Editing a minibinder against a nickel superoxide dismutase maturation protease

The target is the nickel-type superoxide dismutase maturation protease from the Terrabacteria group, or possibly one domain of it. The site spans strands, adjoining loops and a short helical stretch, and it places hydrophobic side chains beside charged ones. The binder is an 89-residue miniprotein. No design here has been made or assayed: structures and outcomes alike are computed.

Target sequence: MLPMDGLRASQAGDYWRWLCRRYRRFRVTGRSMLPTLNPGTELLYNPHAYQQQAPAPGDIVIAQHPQQPDLPIVKRVELILPDGAIVLRGDNRAESSDSLAFGPVAPALILGRVICTFP

Starting binder: VSYIPYEEFRRRLRELFAEFARRARELGIELPPPVELDSEERYRDPPRLYGDLVDFLAAFSRAARPVAPRYGEDLVAEFAELLRALAAQ

At the start, the binder meets the target through helices 3 and 4. On helix 3, Tyr50 lies against target Ser99, Leu100 and Pro104, Val54 against target Val87, Leu57 against target Leu79, and Ala58 against target Glu78. Binder Asp55 forms salt bridges with target Arg89 and Arg93, but also sits near the like charge of target Glu78. On helix 4, Val76 and Ala77 cover target Pro82, Ala80 meets target Leu81, and Arg84 pairs with target Asp83.

Each step edits the template, the best binder so far, and is judged against it. Edited positions always belong to the binder.

Step 1. Leu57 to Gly, Ala58 to Asp and Glu81 to Arg give a large predicted loss. No reliable pose emerges, so any explanation rests on the old contacts. Glycine removes the side chain that covers target Leu79 and tends to loosen a helix, while aspartate would bring a negative charge up to target Glu78. Binder Glu81 has no lasting contact to lose.

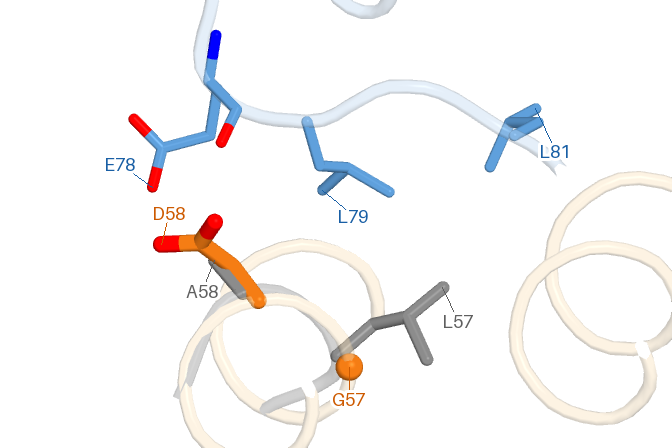
Ala58 to Asp and Leu57 to Gly, laid onto the template's pose by target Glu78, Leu79 and Leu81, with old side chains gray, new ones orange and target residues blue. In every panel, a dashed line is a polar contact in that particular model; the text follows the consensus of the predictions, so the two can differ.

Step 2. Glu73 to Phe with Val76 to Leu is a predicted loss. In the template, Glu73 grazes target Pro82 and Val76 rests against it, but the variant's placement is uncertain. The larger hydrophobic side chains may crowd the proline.

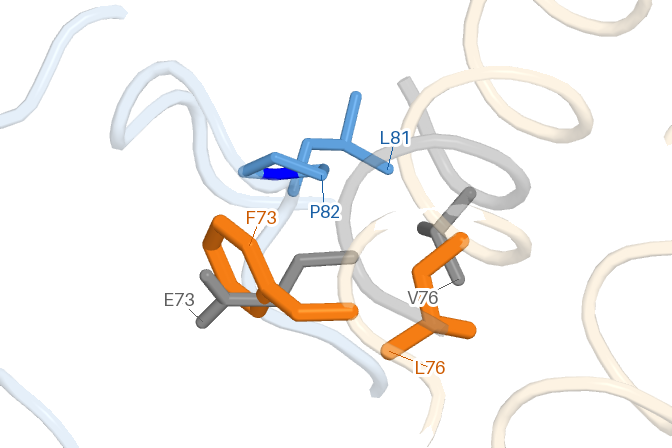
Val76 to Leu and Glu73 to Phe, with target Leu81 and Pro82.

Step 3. Tyr50 to Phe and Ala58 to Leu bring a large predicted loss, and the complex is no longer well defined. Phenylalanine keeps the ring that lies by target Ser99, Leu100 and Pro104 but drops its hydroxyl. Leucine adds nonpolar bulk where a methyl group meets target Glu78. Either edit could be responsible.

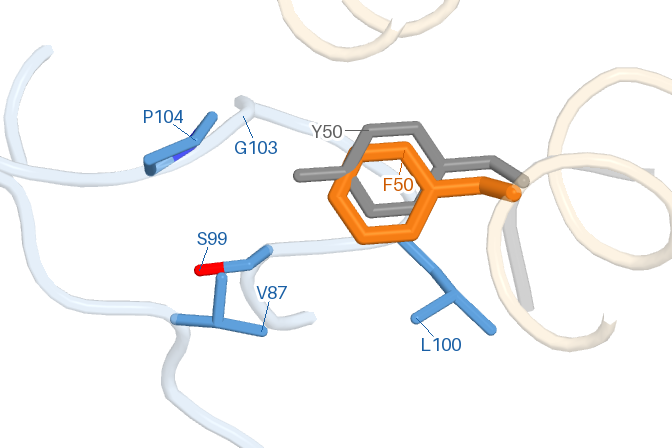
Tyr50 to Phe among target Val87, Ser99, Leu100 and Pro104.

Step 4. With Asp55 to Glu and Glu73 to Arg, the result is a predicted loss. The variant has no dependable pose. Glutamate keeps the charge, but its extra reach may fit less well among target Arg89, Arg93 and Glu78. The charge reversal near target Pro82 may also contribute.

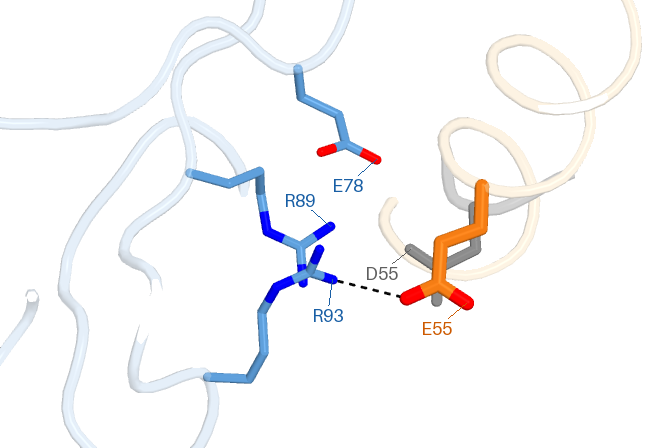
Asp55 to Glu, with target Glu78, Arg89 and Arg93.

Step 5. Tyr50 to Phe, Phe56 to Pro and Ala58 to Asp produce a large predicted loss, with no trustworthy placement. Binder Phe56 makes no steady contact, but proline lacks a backbone NH and probably distorts helix 3, which carries much of the interface. The tyrosine hydroxyl is again missing, and an acid would again face target Glu78.

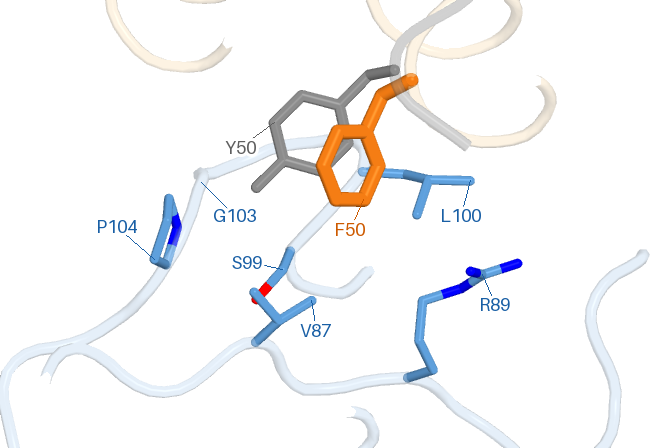
Tyr50 to Phe, laid onto the template's pose near target Ser99, Leu100 and Pro104.

Step 6. Tyr50 to Phe, now paired with Ala80 to Glu, comes out as a predicted loss, and the pose is unresolved. Binder Ala80 rests on target Leu81, a nonpolar setting likely to disfavor a carboxylate. Since Phe50 has appeared only alongside other edits, its own cost is unknown.

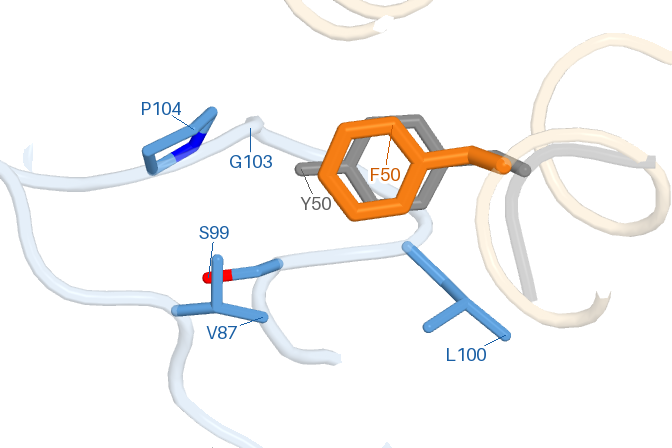
Tyr50 to Phe beside target Ser99, Leu100, Gly103 and Pro104.

Step 7. Ser61 to Gln and Ala87 to Asn yield a predicted gain, and both enter the template. Serine has no steady contact, whereas the longer glutamine hydrogen-bonds to the backbone of target Ile80. Binder Ala87 only brushes target Gly103, and asparagine spreads that light contact to target Ser99, Leu100 and Pro104. Binder Tyr50 loses its packing against target Ser99. The new hydrogen bond is a plausible source of the gain, though the edits are not separated.

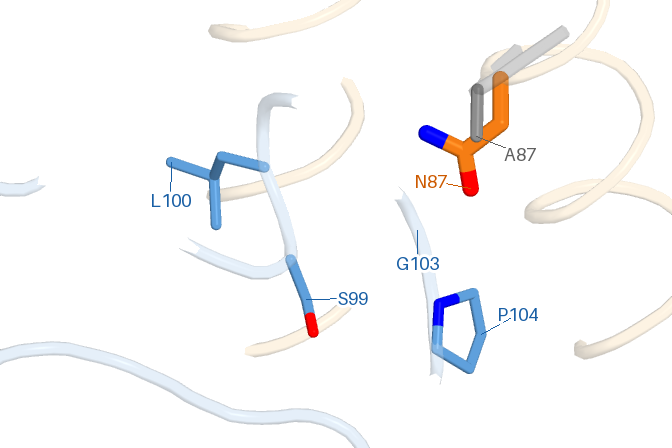
Ala87 to Asn, with target Ser99, Leu100, Gly103 and Pro104.

Step 8. Glu73 to Asp together with Ala77 to Ser makes a predicted gain, and both carry forward. The shorter acid settles against target Pro82, while position 77 keeps only a light touch there. Binder Tyr50 regains target Ser99, and binder Ala58 leaves target Glu78. This suggests a small reseating of the helices, but the contacts do not clearly explain the gain.

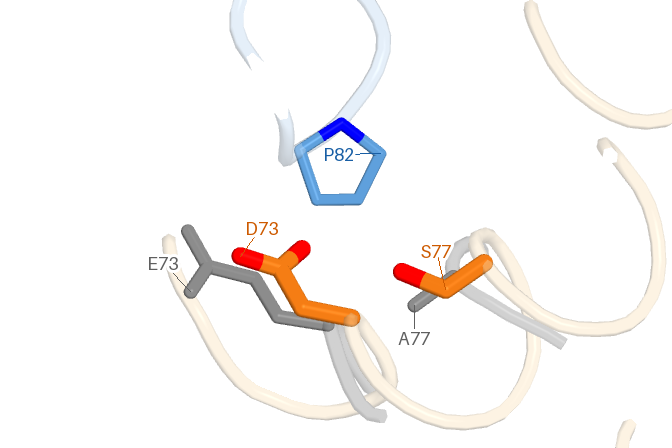
Glu73 to Asp and Ala77 to Ser around target Pro82.

Step 9. Leu57 to Phe and Asp73 to Trp lead to a large predicted loss. The template's side chains fit against target Leu79 and Pro82, respectively, while the variant cannot be placed with confidence. Rigid aromatic rings may be too big for one or both spots.

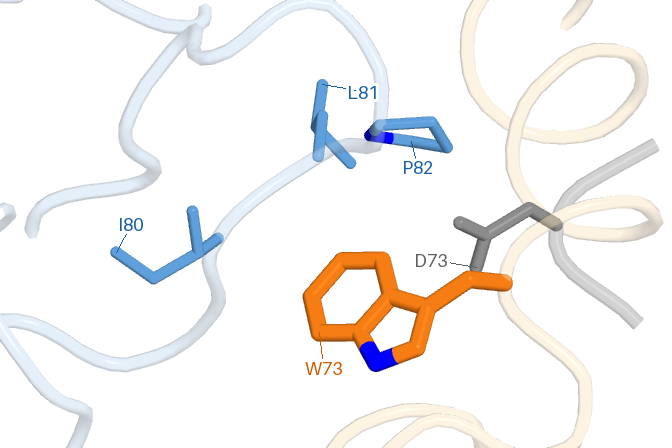
Asp73 to Trp near target Ile80, Leu81 and Pro82.

Step 10. For Leu57 to Glu with Asn87 to Gln, the predicted loss is large and the binding mode uncertain. Glutamate would put a charge against hydrophobic target Leu79. In the current template, Asn87 hydrogen-bonds to the backbone of target Ser99 and Leu100 and lies against target Gly103. An extra methylene could carry the amide past those partners.

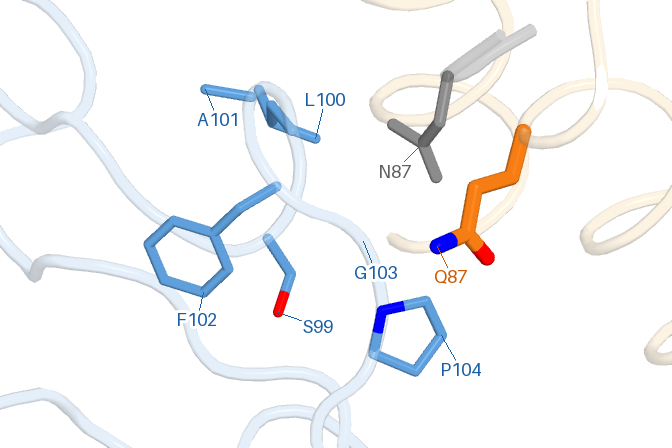
Asn87 to Gln along the target stretch from Ser99 to Pro104.

Step 11. Gly51 to Lys, Gln61 to Glu and Asn87 to Ser cause a large predicted loss. Lysine gains packing against target Leu100, though it adds positive charge at a position near target Arg89. Glutamate keeps glutamine's contact with target Leu79 but loses the hydrogen bond to target Ile80, as expected if that bond needs the amide as donor. Serine loses the backbone bonds to target Ser99 and Leu100 and only skims target Gly103 and Pro104. The lost bonds likely outweigh the added packing.

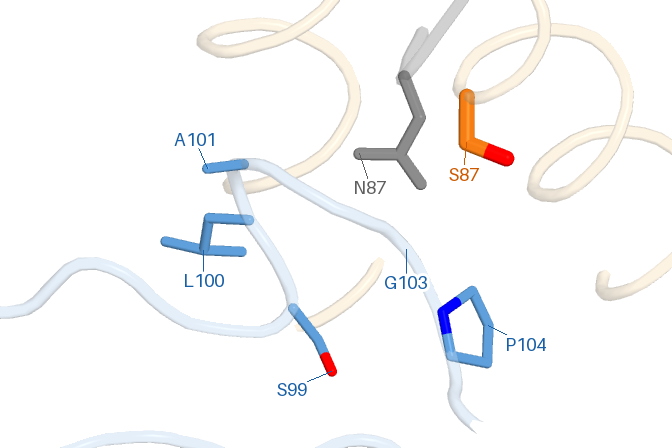
Asn87 to Ser, with target Ser99, Leu100, Gly103 and Pro104.

Step 12. Val54 to Arg, Gln61 to Ile and Arg65 to Ile end in a predicted loss, and the binder docks differently. Position 54 moves from target Val87 to target Leu79 and Pro82. Position 61 gives up target Leu79 and the Ile80 hydrogen bond for target Val87, Leu100 and Pro104. Position 65 trades a faint contact with target Pro57 for packing against target Leu100. Arginine may not fit valine's place, and the isoleucines may favor another hydrophobic patch.

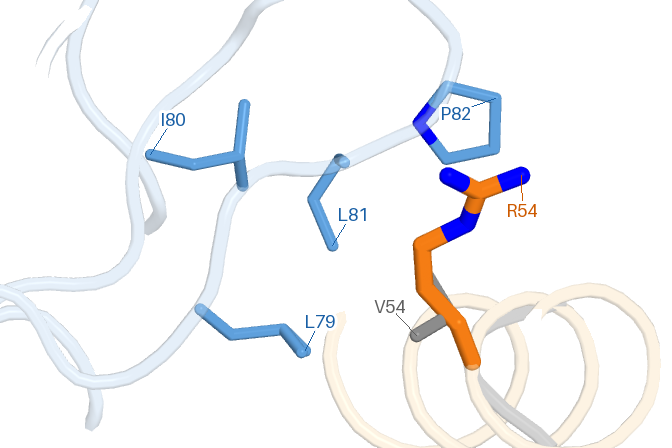
Val54 to Arg, with the old binder laid onto the new pose by target Leu79, Ile80, Leu81 and Pro82.

Step 13. Gln61 to Asn and Val76 to Ala register a predicted loss. Asparagine keeps the amide but appears too short, missing the backbone of target Ile80 and hardly reaching target Leu79. Alanine still meets target Pro82, although binder Asp73 no longer packs there.

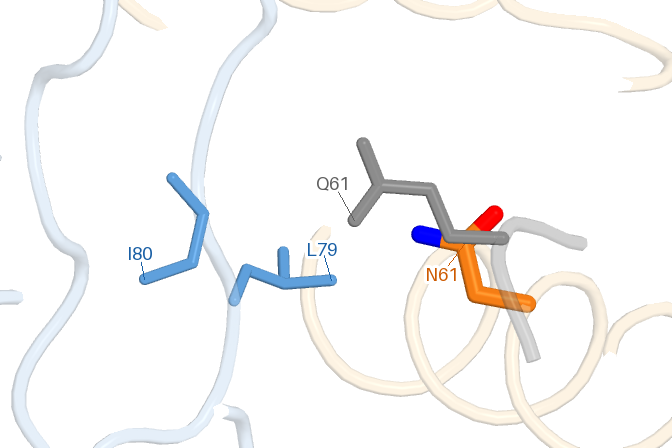
Gln61 to Asn, with target Leu79 and Ile80.

Step 14. Pro46 to Ile and Gly51 to Asp give a predicted gain and join the template. Isoleucine lightly touches target Leu100, where proline has no steady contact. Glycine only grazes target Arg89 and Leu100, while aspartate forms a salt bridge with target Arg89 and lies against target Arg93. Binder Asp55 loses its own bridge to target Arg89, and binder Tyr50 gains a hydrogen bond to the backbone of target Ser99. The acid plausibly suits this basic patch, and replacing proline and glycine may also steady helix 3.

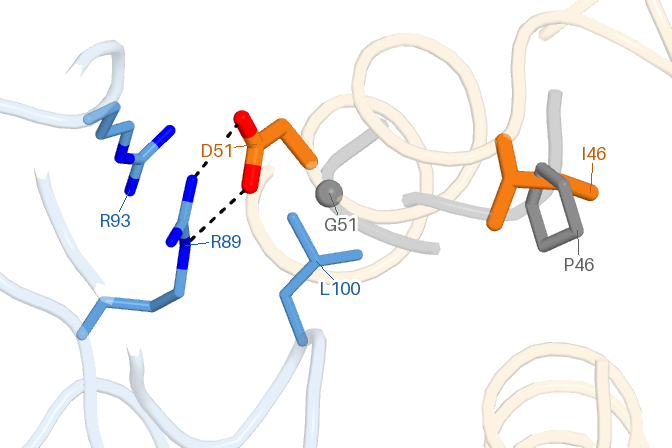
Gly51 to Asp and Pro46 to Ile, with target Arg89, Arg93 and Leu100.

Step 15. From Phe20 to Met, Phe60 to Trp and Leu75 to Val comes a predicted gain, and all are kept. These positions, on helices 1, 3 and 4, make no steady target contact before or after. Elsewhere, binder Val54 now packs against target Arg89, and binder Gln61 against target Leu79. Binder Asp55 recovers its bridge to target Arg89 and is no longer close to target Glu78, while binder Asp51 loses its packing against target Arg93. Repacking within the binder may change how its helices meet the site.

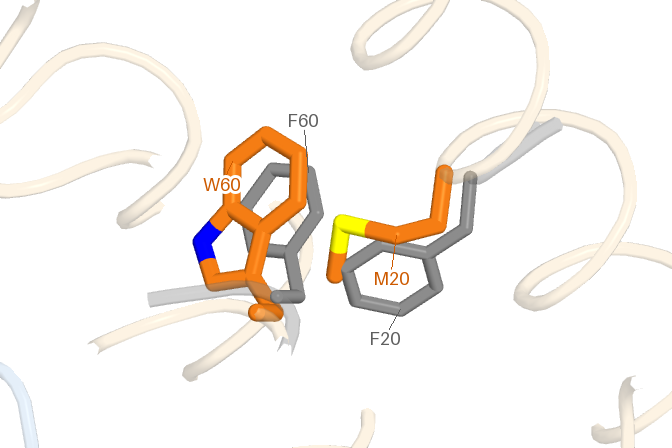
Phe20 to Met and Phe60 to Trp, with no target residue near enough to draw.

Step 16. Asp55 to Pro and Gln61 to His incur a large predicted loss, leaving no credible pose. Proline removes the acid that pairs with target Arg89 and probably kinks helix 3. Histidine may be unable to match glutamine's flexible reach across target Leu79 to the Ile80 backbone.

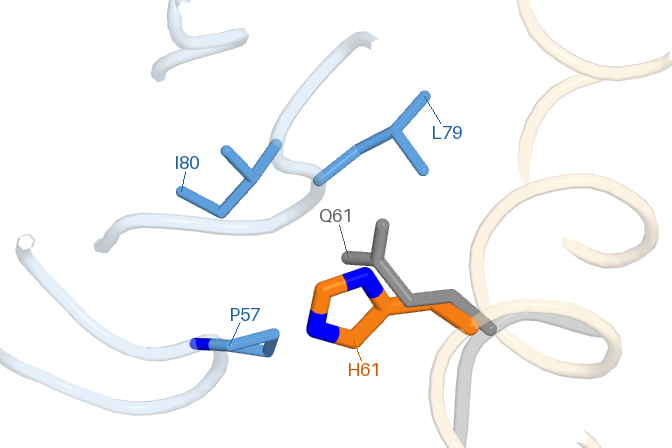
Gln61 to His, laid onto the template's pose near target Pro57, Leu79 and Ile80.

Step 17. Asp51 to Glu with Ser77 to Ile is a large predicted loss. Glutamate keeps the bridges to target Arg89 and Arg93 that aspartate now makes, and isoleucine meets target Pro82 more fully than serine. However, binder Val54 and Asp55 lose their packing and salt bridge, respectively, with target Arg89, and Asp55 is again close to target Glu78. The larger side chains seem to keep their own contacts at their neighbors' expense.

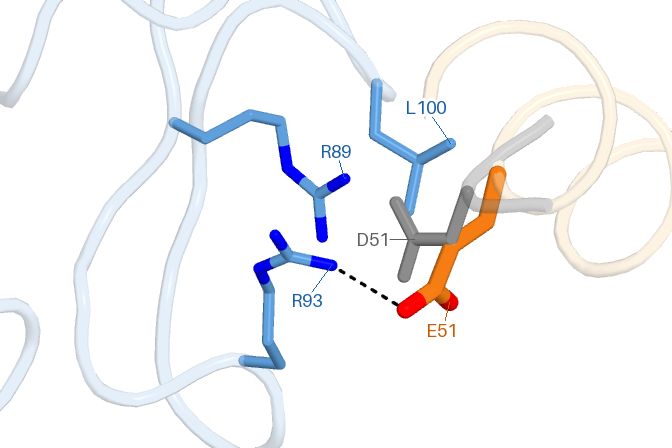
Asp51 to Glu, with target Arg89, Arg93 and Leu100.

Step 18. Tyr50 to Leu, Asp55 to Tyr and Gln61 to Val amount to a large predicted loss, and the variant has no reliable placement. The edits remove the tyrosine that bonds to target Ser99, the charge that pairs with target Arg89 and the amide that reaches target Ile80. Losing these together probably explains the result.

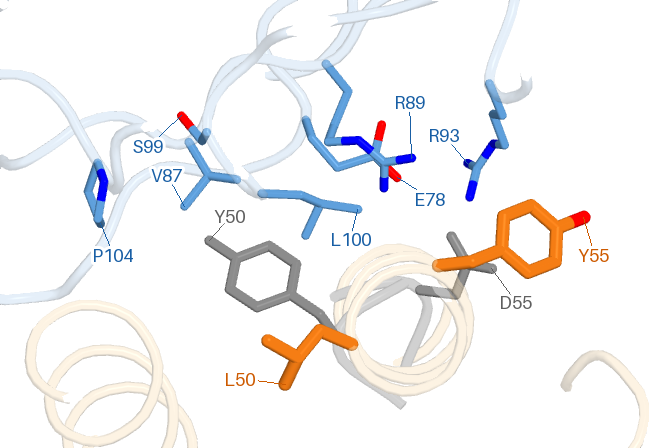
Tyr50 to Leu and Asp55 to Tyr, with target Glu78, Arg89, Arg93, Ser99 and Leu100.

The best design is the template from step 15, carrying the edits of steps 7, 8, 14 and 15. It shows a large predicted gain over the start, and its interface is modelled with confidence.

Final binder: VSYIPYEEFRRRLRELFAEMARRARELGIELPPPVELDSEERYRDIPRLYDDLVDFLAAWQRAARPVAPRYGDDVVSEFAELLRALNAQ

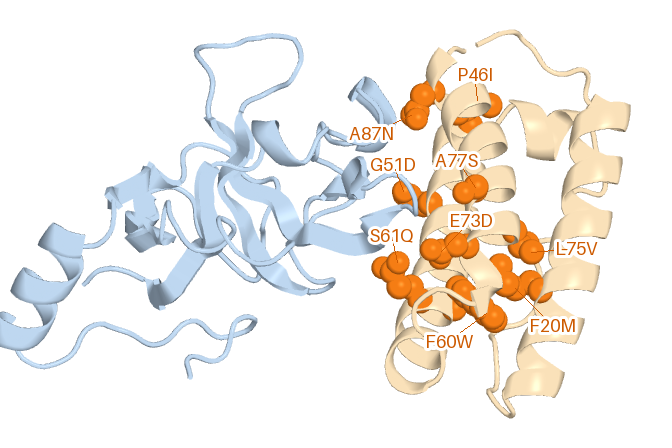
The final complex, with the target pale blue, the binder pale orange and side chains that differ from the start as orange spheres.

The predictions favor a binder that combines modest hydrophobic side chains with well-placed polar ones, although each positional preference is inferred from grouped edits. For packing, they favor Val54 against target Val87 and Arg89, Leu57 against target Leu79, Ala80 against target Leu81, and Val76 and the short Asp73 around target Pro82. Binder Pro47 and Arg65 add contacts with target Leu100 and Pro57, respectively. For charge pairing, they favor short acids at binder positions 51 and 55, facing the target's Arg89 and Arg93 patch, with the unedited Arg84 opposite target Asp83.

Exposed target backbone is best met by hydrogen-bonding side chains of matching length: Tyr50 for target Ser99, Gln61 for target Ile80, and Asn87 for target Ser99 and Leu100. Away from the interface, binder Met20, Trp60 and Val75 are favored as a set. The predictions disfavor variants that put proline in the middle of helix 3, acids at binder positions 57, 58 or 80, or extra bulk around target Leu79 and Pro82. They also disfavor variants that lengthen the acids at binder positions 51 and 55 or resize the amides at 61 and 87, however conservative those edits look.